Engineer: A phenylalanine sits just past a proline and a glycine in a surface loop of our target, a YkgJ family cysteine cluster protein from Spirochaetota.

The target sequence is: MDKQFWKSGLNFSCTRCSACCRFDPGFVFLSEHDLSRLLEWATMPKDEFIKVYCRWVPKDDGFEYLSLKEKPNYDCILWDDGCKAYTARPRQCSDFPFWNSILSSKDMWDINARYCPGMGKGEFYSAEKIEKILTRRKAEPCIKRRVD

The starting minibinder, 67 residues long, is: KENMTSRVFKRFLSKKNQKVYKRMYDRYDEGIKPTKEDKKELKELKKELSKYPGLRYQYEFVKLLLR

Backbone model:
């Protein structure tokens, strides 16, 4: 029975440094809940939002998943001197750094903390609060479609 | 942005090193430590990753595995 390194809680507050939105190629995967919030924020039809702001990303499981696009410089398409949709951020972004992958070990946490100045500082998150975040994210599966 | 899976860097790394990264990432998730033979491949992967500043998280992950 391995101990979770975060059983006594962790500290985090977003400093709006934008490092998680910028520079490195990556993905922001969307659930139906995420898309609904972004549509409300953008006030545009679903098909138009997907065409303009999203891309489909295959994951070697016979499905492709809906992600936000990136600009040619690998900034998130919604980043322009800050996240334009900060108040409507997808769960992936608003739950950062409390992801299963980042919480899998102290070393993985420390890799991410190297580039996010808000990790290890600010608001306290109990293990119970972190578990609720992870459970909510699991209950909101990413939008996917079968690759033809 | 999620940037640790092999799909992120498909267009940057050789196909050999893409396979190495995916295998090592999957084994890490399963709690399986690299073997001596795995570390030889990881060193070559680390070298290629160092060519691309935008793959810094992957680089740090490979460094972690080589400890």
């Amino acid at each position: 029975m391995d101990k979770q390194f975060w059983k006594s809680g962790l500290n985090f507050s977003c400093t709006r440094c934008s490092a998680c939105c910028r520079f490195d190629p990556g993905f922001v995967f969307l659930s139906e809940h995420d898309l609904s919030r972004l549509l409300e924020w953008a006030t545009m039809p679903k098909d138009e939002f997907i065409k303009v702001y999203c891309r489909w990303v295959p994951k070697d499981d016979g499905f492709e998943y809906l992600s936000l696009k990136e600009k040619p410089n690998y900034d998130c398409i919604l980043w322009d001197d800050g996240c334009k949709a900060y108040t409507a951020r997808p769960r992936q972004c608003s739950d950062f750094p409390f992801w299963n992958s980042i919480l899998s070990s102290k070393d993985m946490w420390d890799i991410n903390a190297r580039y996010c100045p808000g990790m290890g500082k600010g608001e306290f998150y109990s293990a119970e609060k972190i578990e609720k975040i992870l459970t909510r994210r699991k209950a909101e599966p990413c939008i996917k479609r079968r690759v033809d | 942005k999620e940037n640790m899976t092999s799909r992120v860097f498909k267009r940057f790394l050789s196909k050999k090193n893409q396979k190495v990264y995916k295998r090592m990432y999957d084994r890490y998730d399963e709690g399986i430590k690299p073997t001596k033979e795995d570390k030889k491949e990881l060193k070559e992967l680390k070298k290629e990753l160092s060519k691309y500043p935008g793959l810094r998280y992957q680089y740090e992950f490979v460094k972690l595995l080589l400890r």

How do they meet?

Analyst: That phenylalanine is target Phe27. The binder's N-terminus and first helix lie against its loop, while the binder's last helix runs along target Asp107 to Tyr115. All the structures and changes in binding here come from computation, with nothing measured.

Engineer: Before I put E60W on the order sheet, does it hurt binding?

Analyst: Yes, predicted binding suffers badly. Binder Glu60, in the last helix, rests against target Ile111 and forms a salt bridge with Arg114. Tryptophan removes the charge and adds bulk, either of which could explain why no reliable binding mode emerges.

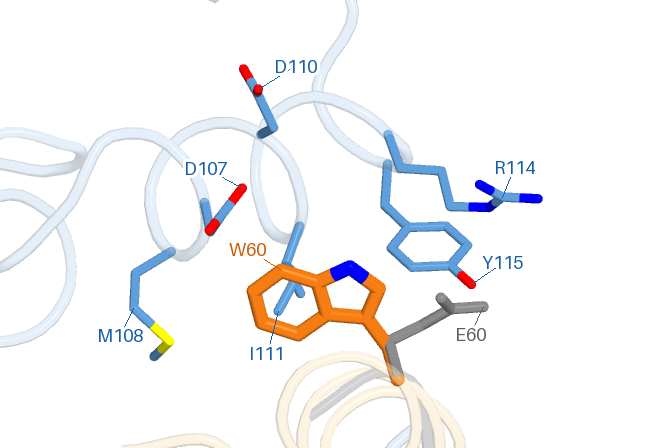
E60W overlaid on the earlier pose, with the old side chain gray, the new one orange and target residues, including Ile111 and Arg114, blue. Dashes in these pictures mark polar contacts in a single prediction; the text follows the consensus of the predictions, so the two can differ.

Engineer: Does F61V bind less or more avidly than the best design so far?

Analyst: Far less avidly, by prediction. Binder Phe61, in the same helix, lies against target Met108. Valine probably cannot reach the methionine as the ring does, and the binder's placement becomes uncertain.

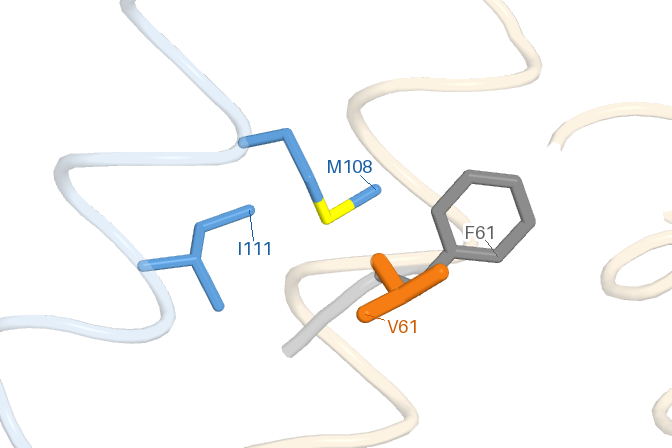
F61V with target Met108 and Ile111.

Engineer: How does E2T+N3H+Y57Q fare?

Analyst: It is predicted to fare much worse. In the binder's N-terminal loop, Glu2 makes a backbone hydrogen bond with target Phe27 and contacts Trp99, while Asn3 only grazes the target. Binder Tyr57, in the last helix, meets target Tyr115. The variant has no dependable pose, and the loss cannot be assigned to one edit.

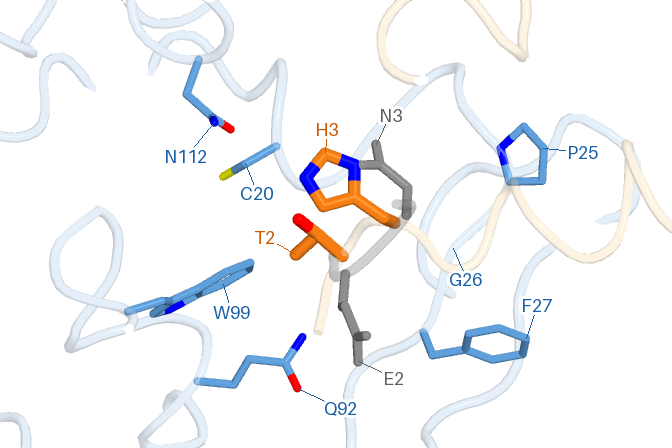
E2T+N3H overlaid on the earlier pose, near target Pro25, Phe27 and Trp99.

Engineer: Would R56Y hurt binding?

Analyst: Yes, severely, in the model. Binder Arg56, in the last helix, forms a salt bridge with target Asp24 and leans on Tyr115. A neutral tyrosine cannot replace that charge pair, which may be why the complex is no longer well defined.

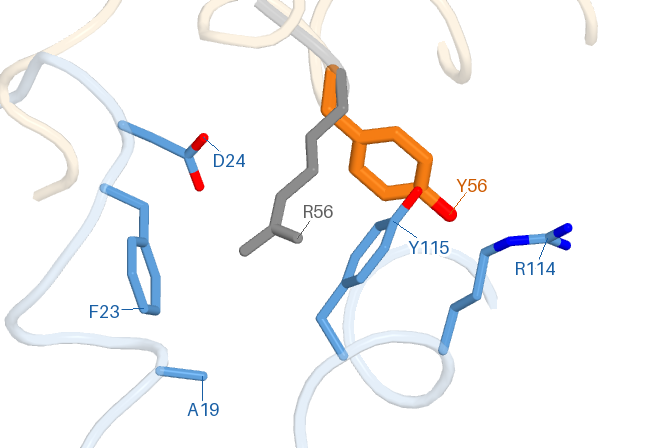
R56Y overlaid on the earlier pose, near target Asp24 and Tyr115.

Engineer: Is G54L a weaker or a stronger binder?

Analyst: Much weaker, as computed. Binder Gly54, in the loop before the last helix, just brushes target Phe23, Asp24 and Pro25. A branched, greasy side chain may fit poorly beside the aspartate, though there is no trustworthy pose to confirm it.

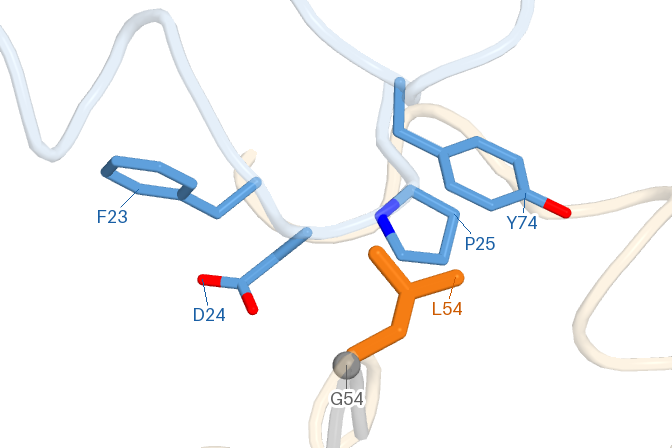
G54L overlaid on the earlier pose, near target Phe23, Asp24 and Pro25.

Engineer: How does E2V compare with the best design so far?

Analyst: Its predicted binding is far worse. Binder Glu2 bonds to target Phe27 through its backbone, which valine could also do in principle, yet no clear placement results. Branching so near the backbone perhaps suits the space by target Trp99 poorly.

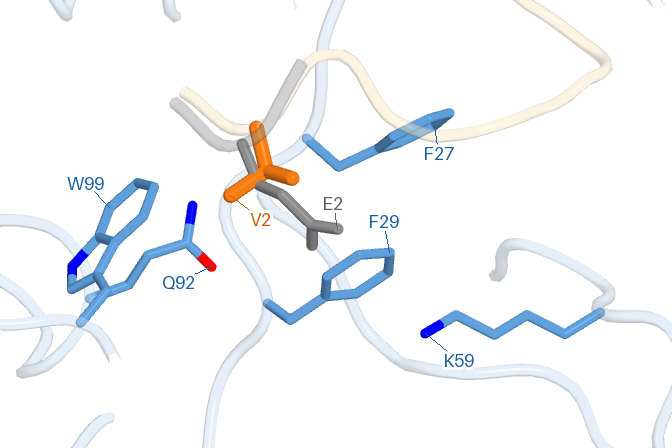
E2V with target Phe27 and Trp99.

Engineer: Before I order V8T, does it cost any binding?

Analyst: Yes, a large loss is expected. Binder Val8, in the first helix, sits against target Pro25 and Phe27. Threonine is nearly the same shape but swaps a methyl for a hydroxyl. The pose becomes unreliable, suggesting that these rings need a nonpolar partner.

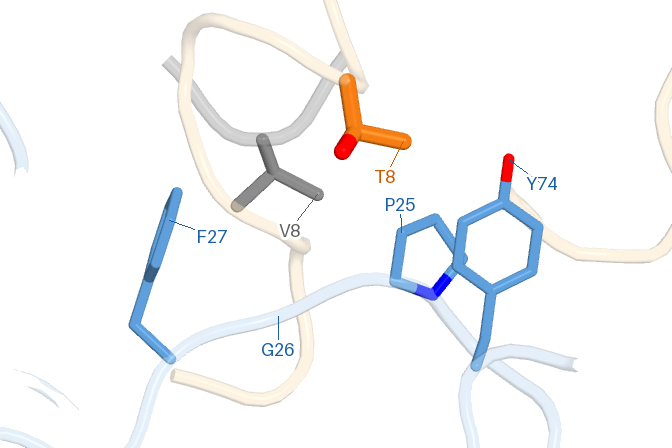
V8T overlaid on the earlier pose, near target Pro25 and Phe27.

Engineer: Does F12S bind less or more avidly?

Analyst: Far less avidly, the prediction says. Binder Phe12, a helical turn beyond Val8, covers target Pro25 and Tyr74. Small, polar serine would presumably leave that patch exposed, and the binder finds no convincing position.

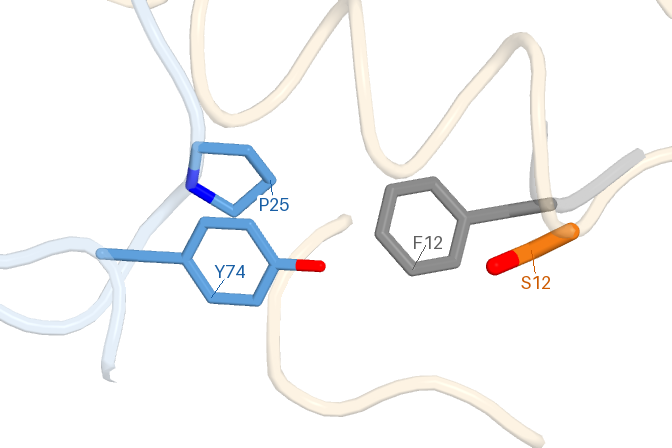
F12S overlaid on the earlier pose, near target Pro25 and Tyr74.

Engineer: How does R56N fare?

Analyst: Worse in the prediction, though less drastically than R56Y. Again the placement is uncertain. Asparagine lacks the reach and charge that arginine offers target Asp24, so both replacements point to the value of that salt bridge.

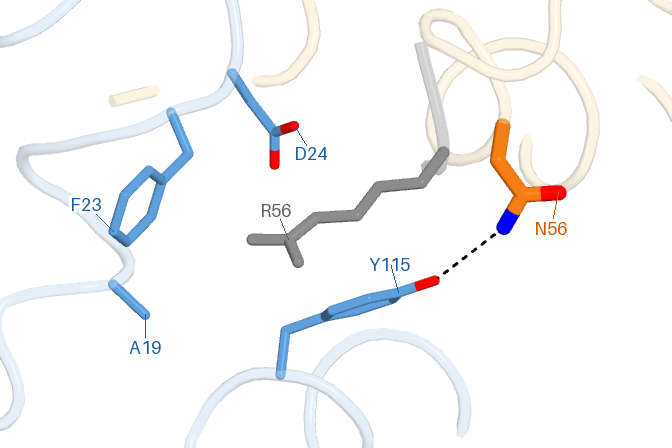
R56N with target Asp24 and Tyr115.

Engineer: Does Q58F harm binding?

Analyst: Yes, modelled binding falls sharply. Binder Gln58, in the last helix, has no stable contact with the target, and the variant has no reliable pose. The contacts do not explain this loss.

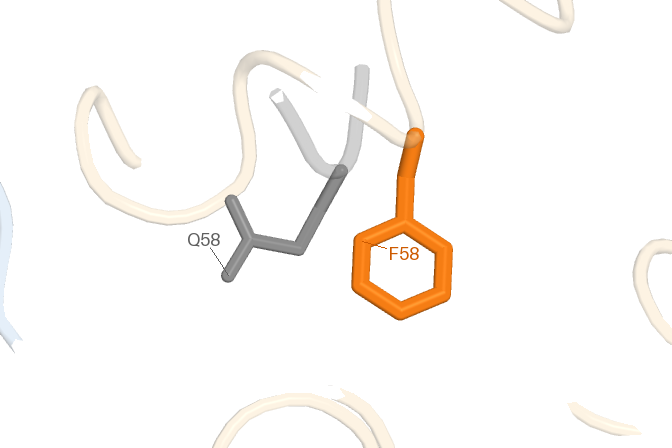
Q58F, with no target residue close enough to draw.

Engineer: Does Y57I bind less or more avidly than the best design so far?

Analyst: About equally, by prediction. Isoleucine keeps the contact with target Tyr115 and adds one with Ile111, so a nonaromatic hydrophobe seems adequate here. The edit is not kept, and the starting design remains the best so far.

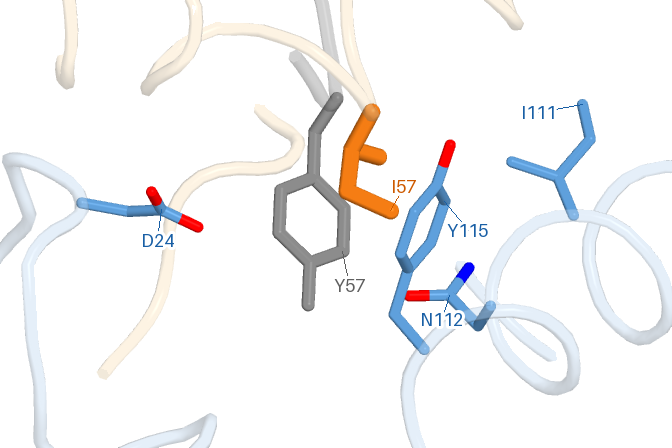
Y57I with target Ile111 and Tyr115.

Engineer: How does E2L+G54Y+L64H fare?

Analyst: Far worse, as computed. It alters binder Glu2 beside target Trp99, binder Gly54 near target Pro25, and binder Leu64, which meets target Asp107 from the last helix. With simultaneous edits and no settled pose, the cause stays open.

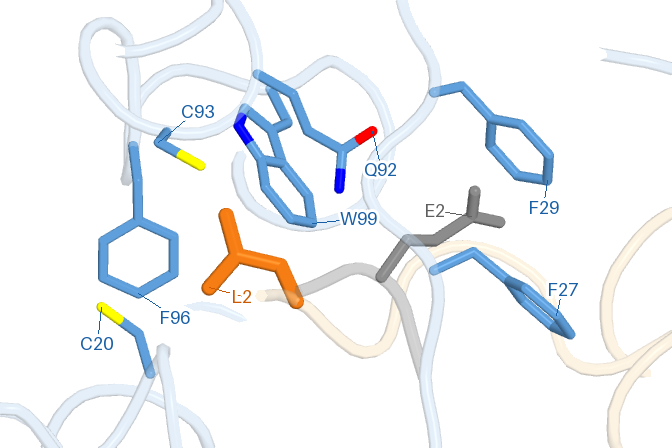
E2L with target Cys20, Phe96 and Trp99.

Engineer: Before G54Q goes on the order sheet, does it hurt binding?

Analyst: No, it is predicted to help greatly. Where glycine hardly reached the target, binder Gln54 rests on target Pro25, and neighboring binder Pro53 gains contact with target Phe23. Filling space cannot be the whole story, given G54L. Glutamine's slimmer stem and polar tip may let it cover the proline while tolerating polar surroundings. This becomes the best design so far.

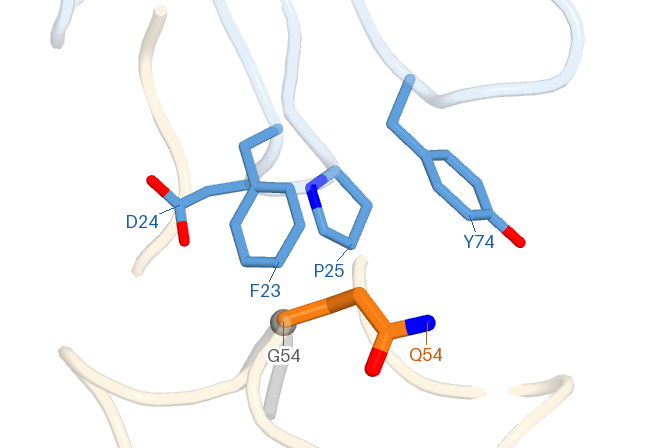
G54Q with target Phe23, Asp24 and Pro25.

Engineer: On that background, does E2P+R7E+E60D bind less or more avidly?

Analyst: More avidly, in the model. Binder Pro2 gives up the backbone hydrogen bond to target Phe27 but nestles against Cys20, Phe96 and Trp99, a plausible home for a nonpolar ring. In the first helix, binder Glu7 keeps Arg7's contact with target Phe27 but loses Lys59. Binder Asp60 retains the salt bridge to target Arg114 and adds a hydrogen bond to Tyr115.

Elsewhere, binder Lys1 gains a backbone hydrogen bond with target Asp24 and packing against Glu70, while binder Pro53 leaves target Phe23. No single edit can take the credit, and all three carry forward.

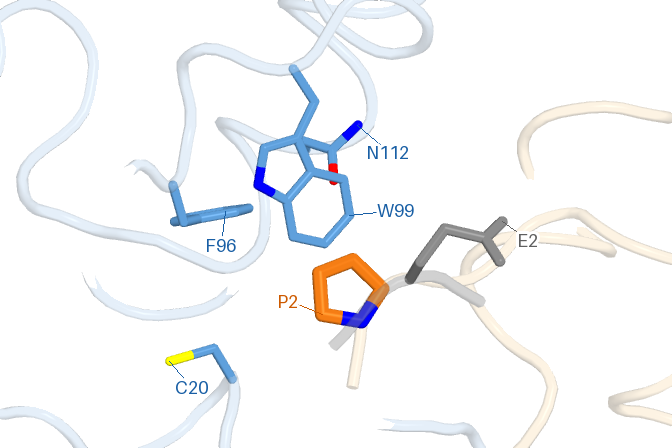
E2P, with the old binder overlaid on the new pose, near target Cys20, Phe96 and Trp99.

Engineer: How does D29E fare against the best design so far?

Analyst: About equally, by prediction. Binder position 29, in the second helix, makes no lasting target contact with either acid, so the extra length probably matters little. Asp29 stays.

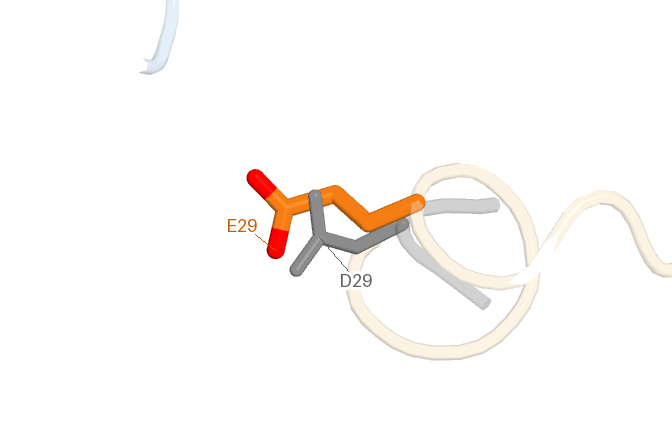
D29E, with no target residue near enough to show.

Engineer: Would F9V hurt binding?

Analyst: No, it improves predicted binding. Neither residue at this first-helix position steadily touches the target. Elsewhere, binder Asn3 gains contact with target Phe27 and binder Lys22 with target Asp60, while the binder's own Asp60 loses its packing against target Arg114 but keeps the salt bridge. The smaller side chain may let the binder settle differently, an indirect effect. The edit carries forward.

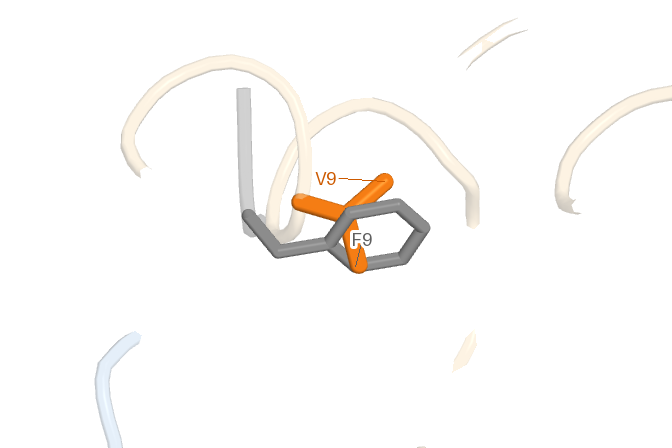
F9V, with no target residue close enough to draw.

Engineer: Does K10M bind less or more avidly?

Analyst: About equally, as modelled. Binder Lys10, in the first helix, forms a salt bridge with target Asp60. Methionine loses it, while binder Arg11 gains contact with target Phe27. Either the changes offset each other or the bridge contributes little. Lys10 stays.

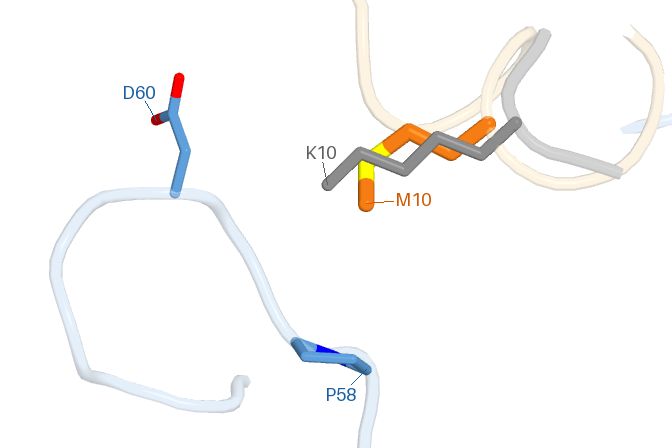
K10M with target Pro58 and Asp60.

Engineer: How does G31S fare?

Analyst: Predicted binding is essentially unchanged. Binder Gly31, in a loop after the second helix, has no stable target contact. Serine only skims target Met1 and Lys3, apparently too lightly to matter, and the edit is not kept.

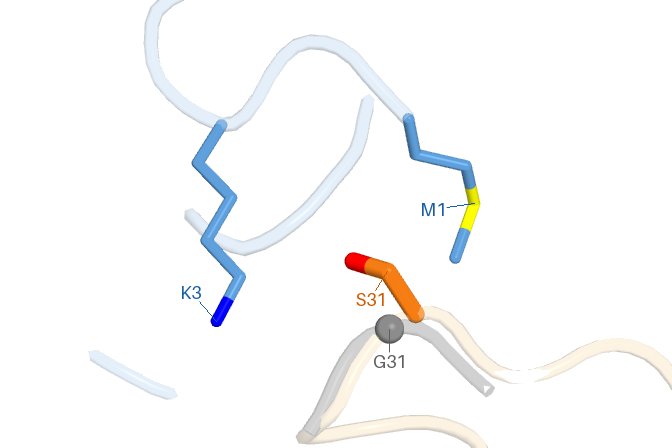
G31S with target Met1 and Lys3.

Engineer: Which design ranks best overall?

Analyst: The one carrying E2P+R7E+F9V+G54Q+E60D, which is predicted to bind far better than the start and has a confidently modelled interface.

Its sequence is: KPNMTSEVVKRFLSKKNQKVYKRMYDRYDEGIKPTKEDKKELKELKKELSKYPQLRYQYDFVKLLLR

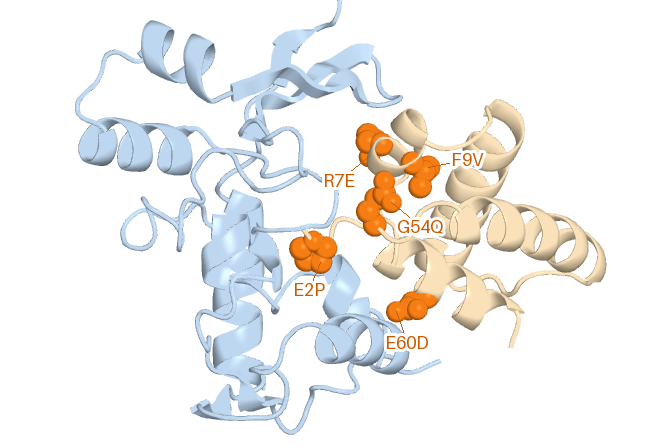
The whole final complex, with the target pale blue, the binder pale orange and side chains that differ from the start as orange spheres.

Engineer: What does this target want from a binder?

Analyst: The predictions favor nonpolar cover for target Pro25, Phe27 and Tyr74, supplied by binder Val8 and Phe12, with glutamine at binder position 54 also meeting Pro25. At the N-terminus, binder Lys1 makes backbone hydrogen bonds and pairs with target Glu70, although no variant tests it. Binder Pro2 fits against target Phe96 and Trp99, but its support comes only from a combined variant.

Along the binder's last helix, they favor arginine at 56 for target Asp24, an acid at 60 for target Arg114, and a large hydrophobe such as phenylalanine at 61 for target Met108. Tyrosine or isoleucine serves at binder position 57. Away from direct contact, valine ranks above phenylalanine at 9.

In the binder, the predictions argue against polar residues at 8 and 12, losing the charge at 56, tryptophan at 60, valine at 2 or 61, leucine at 54 and phenylalanine at 58. Positions 9 and 58 also show that a residue with no steady target contact can still change predicted binding.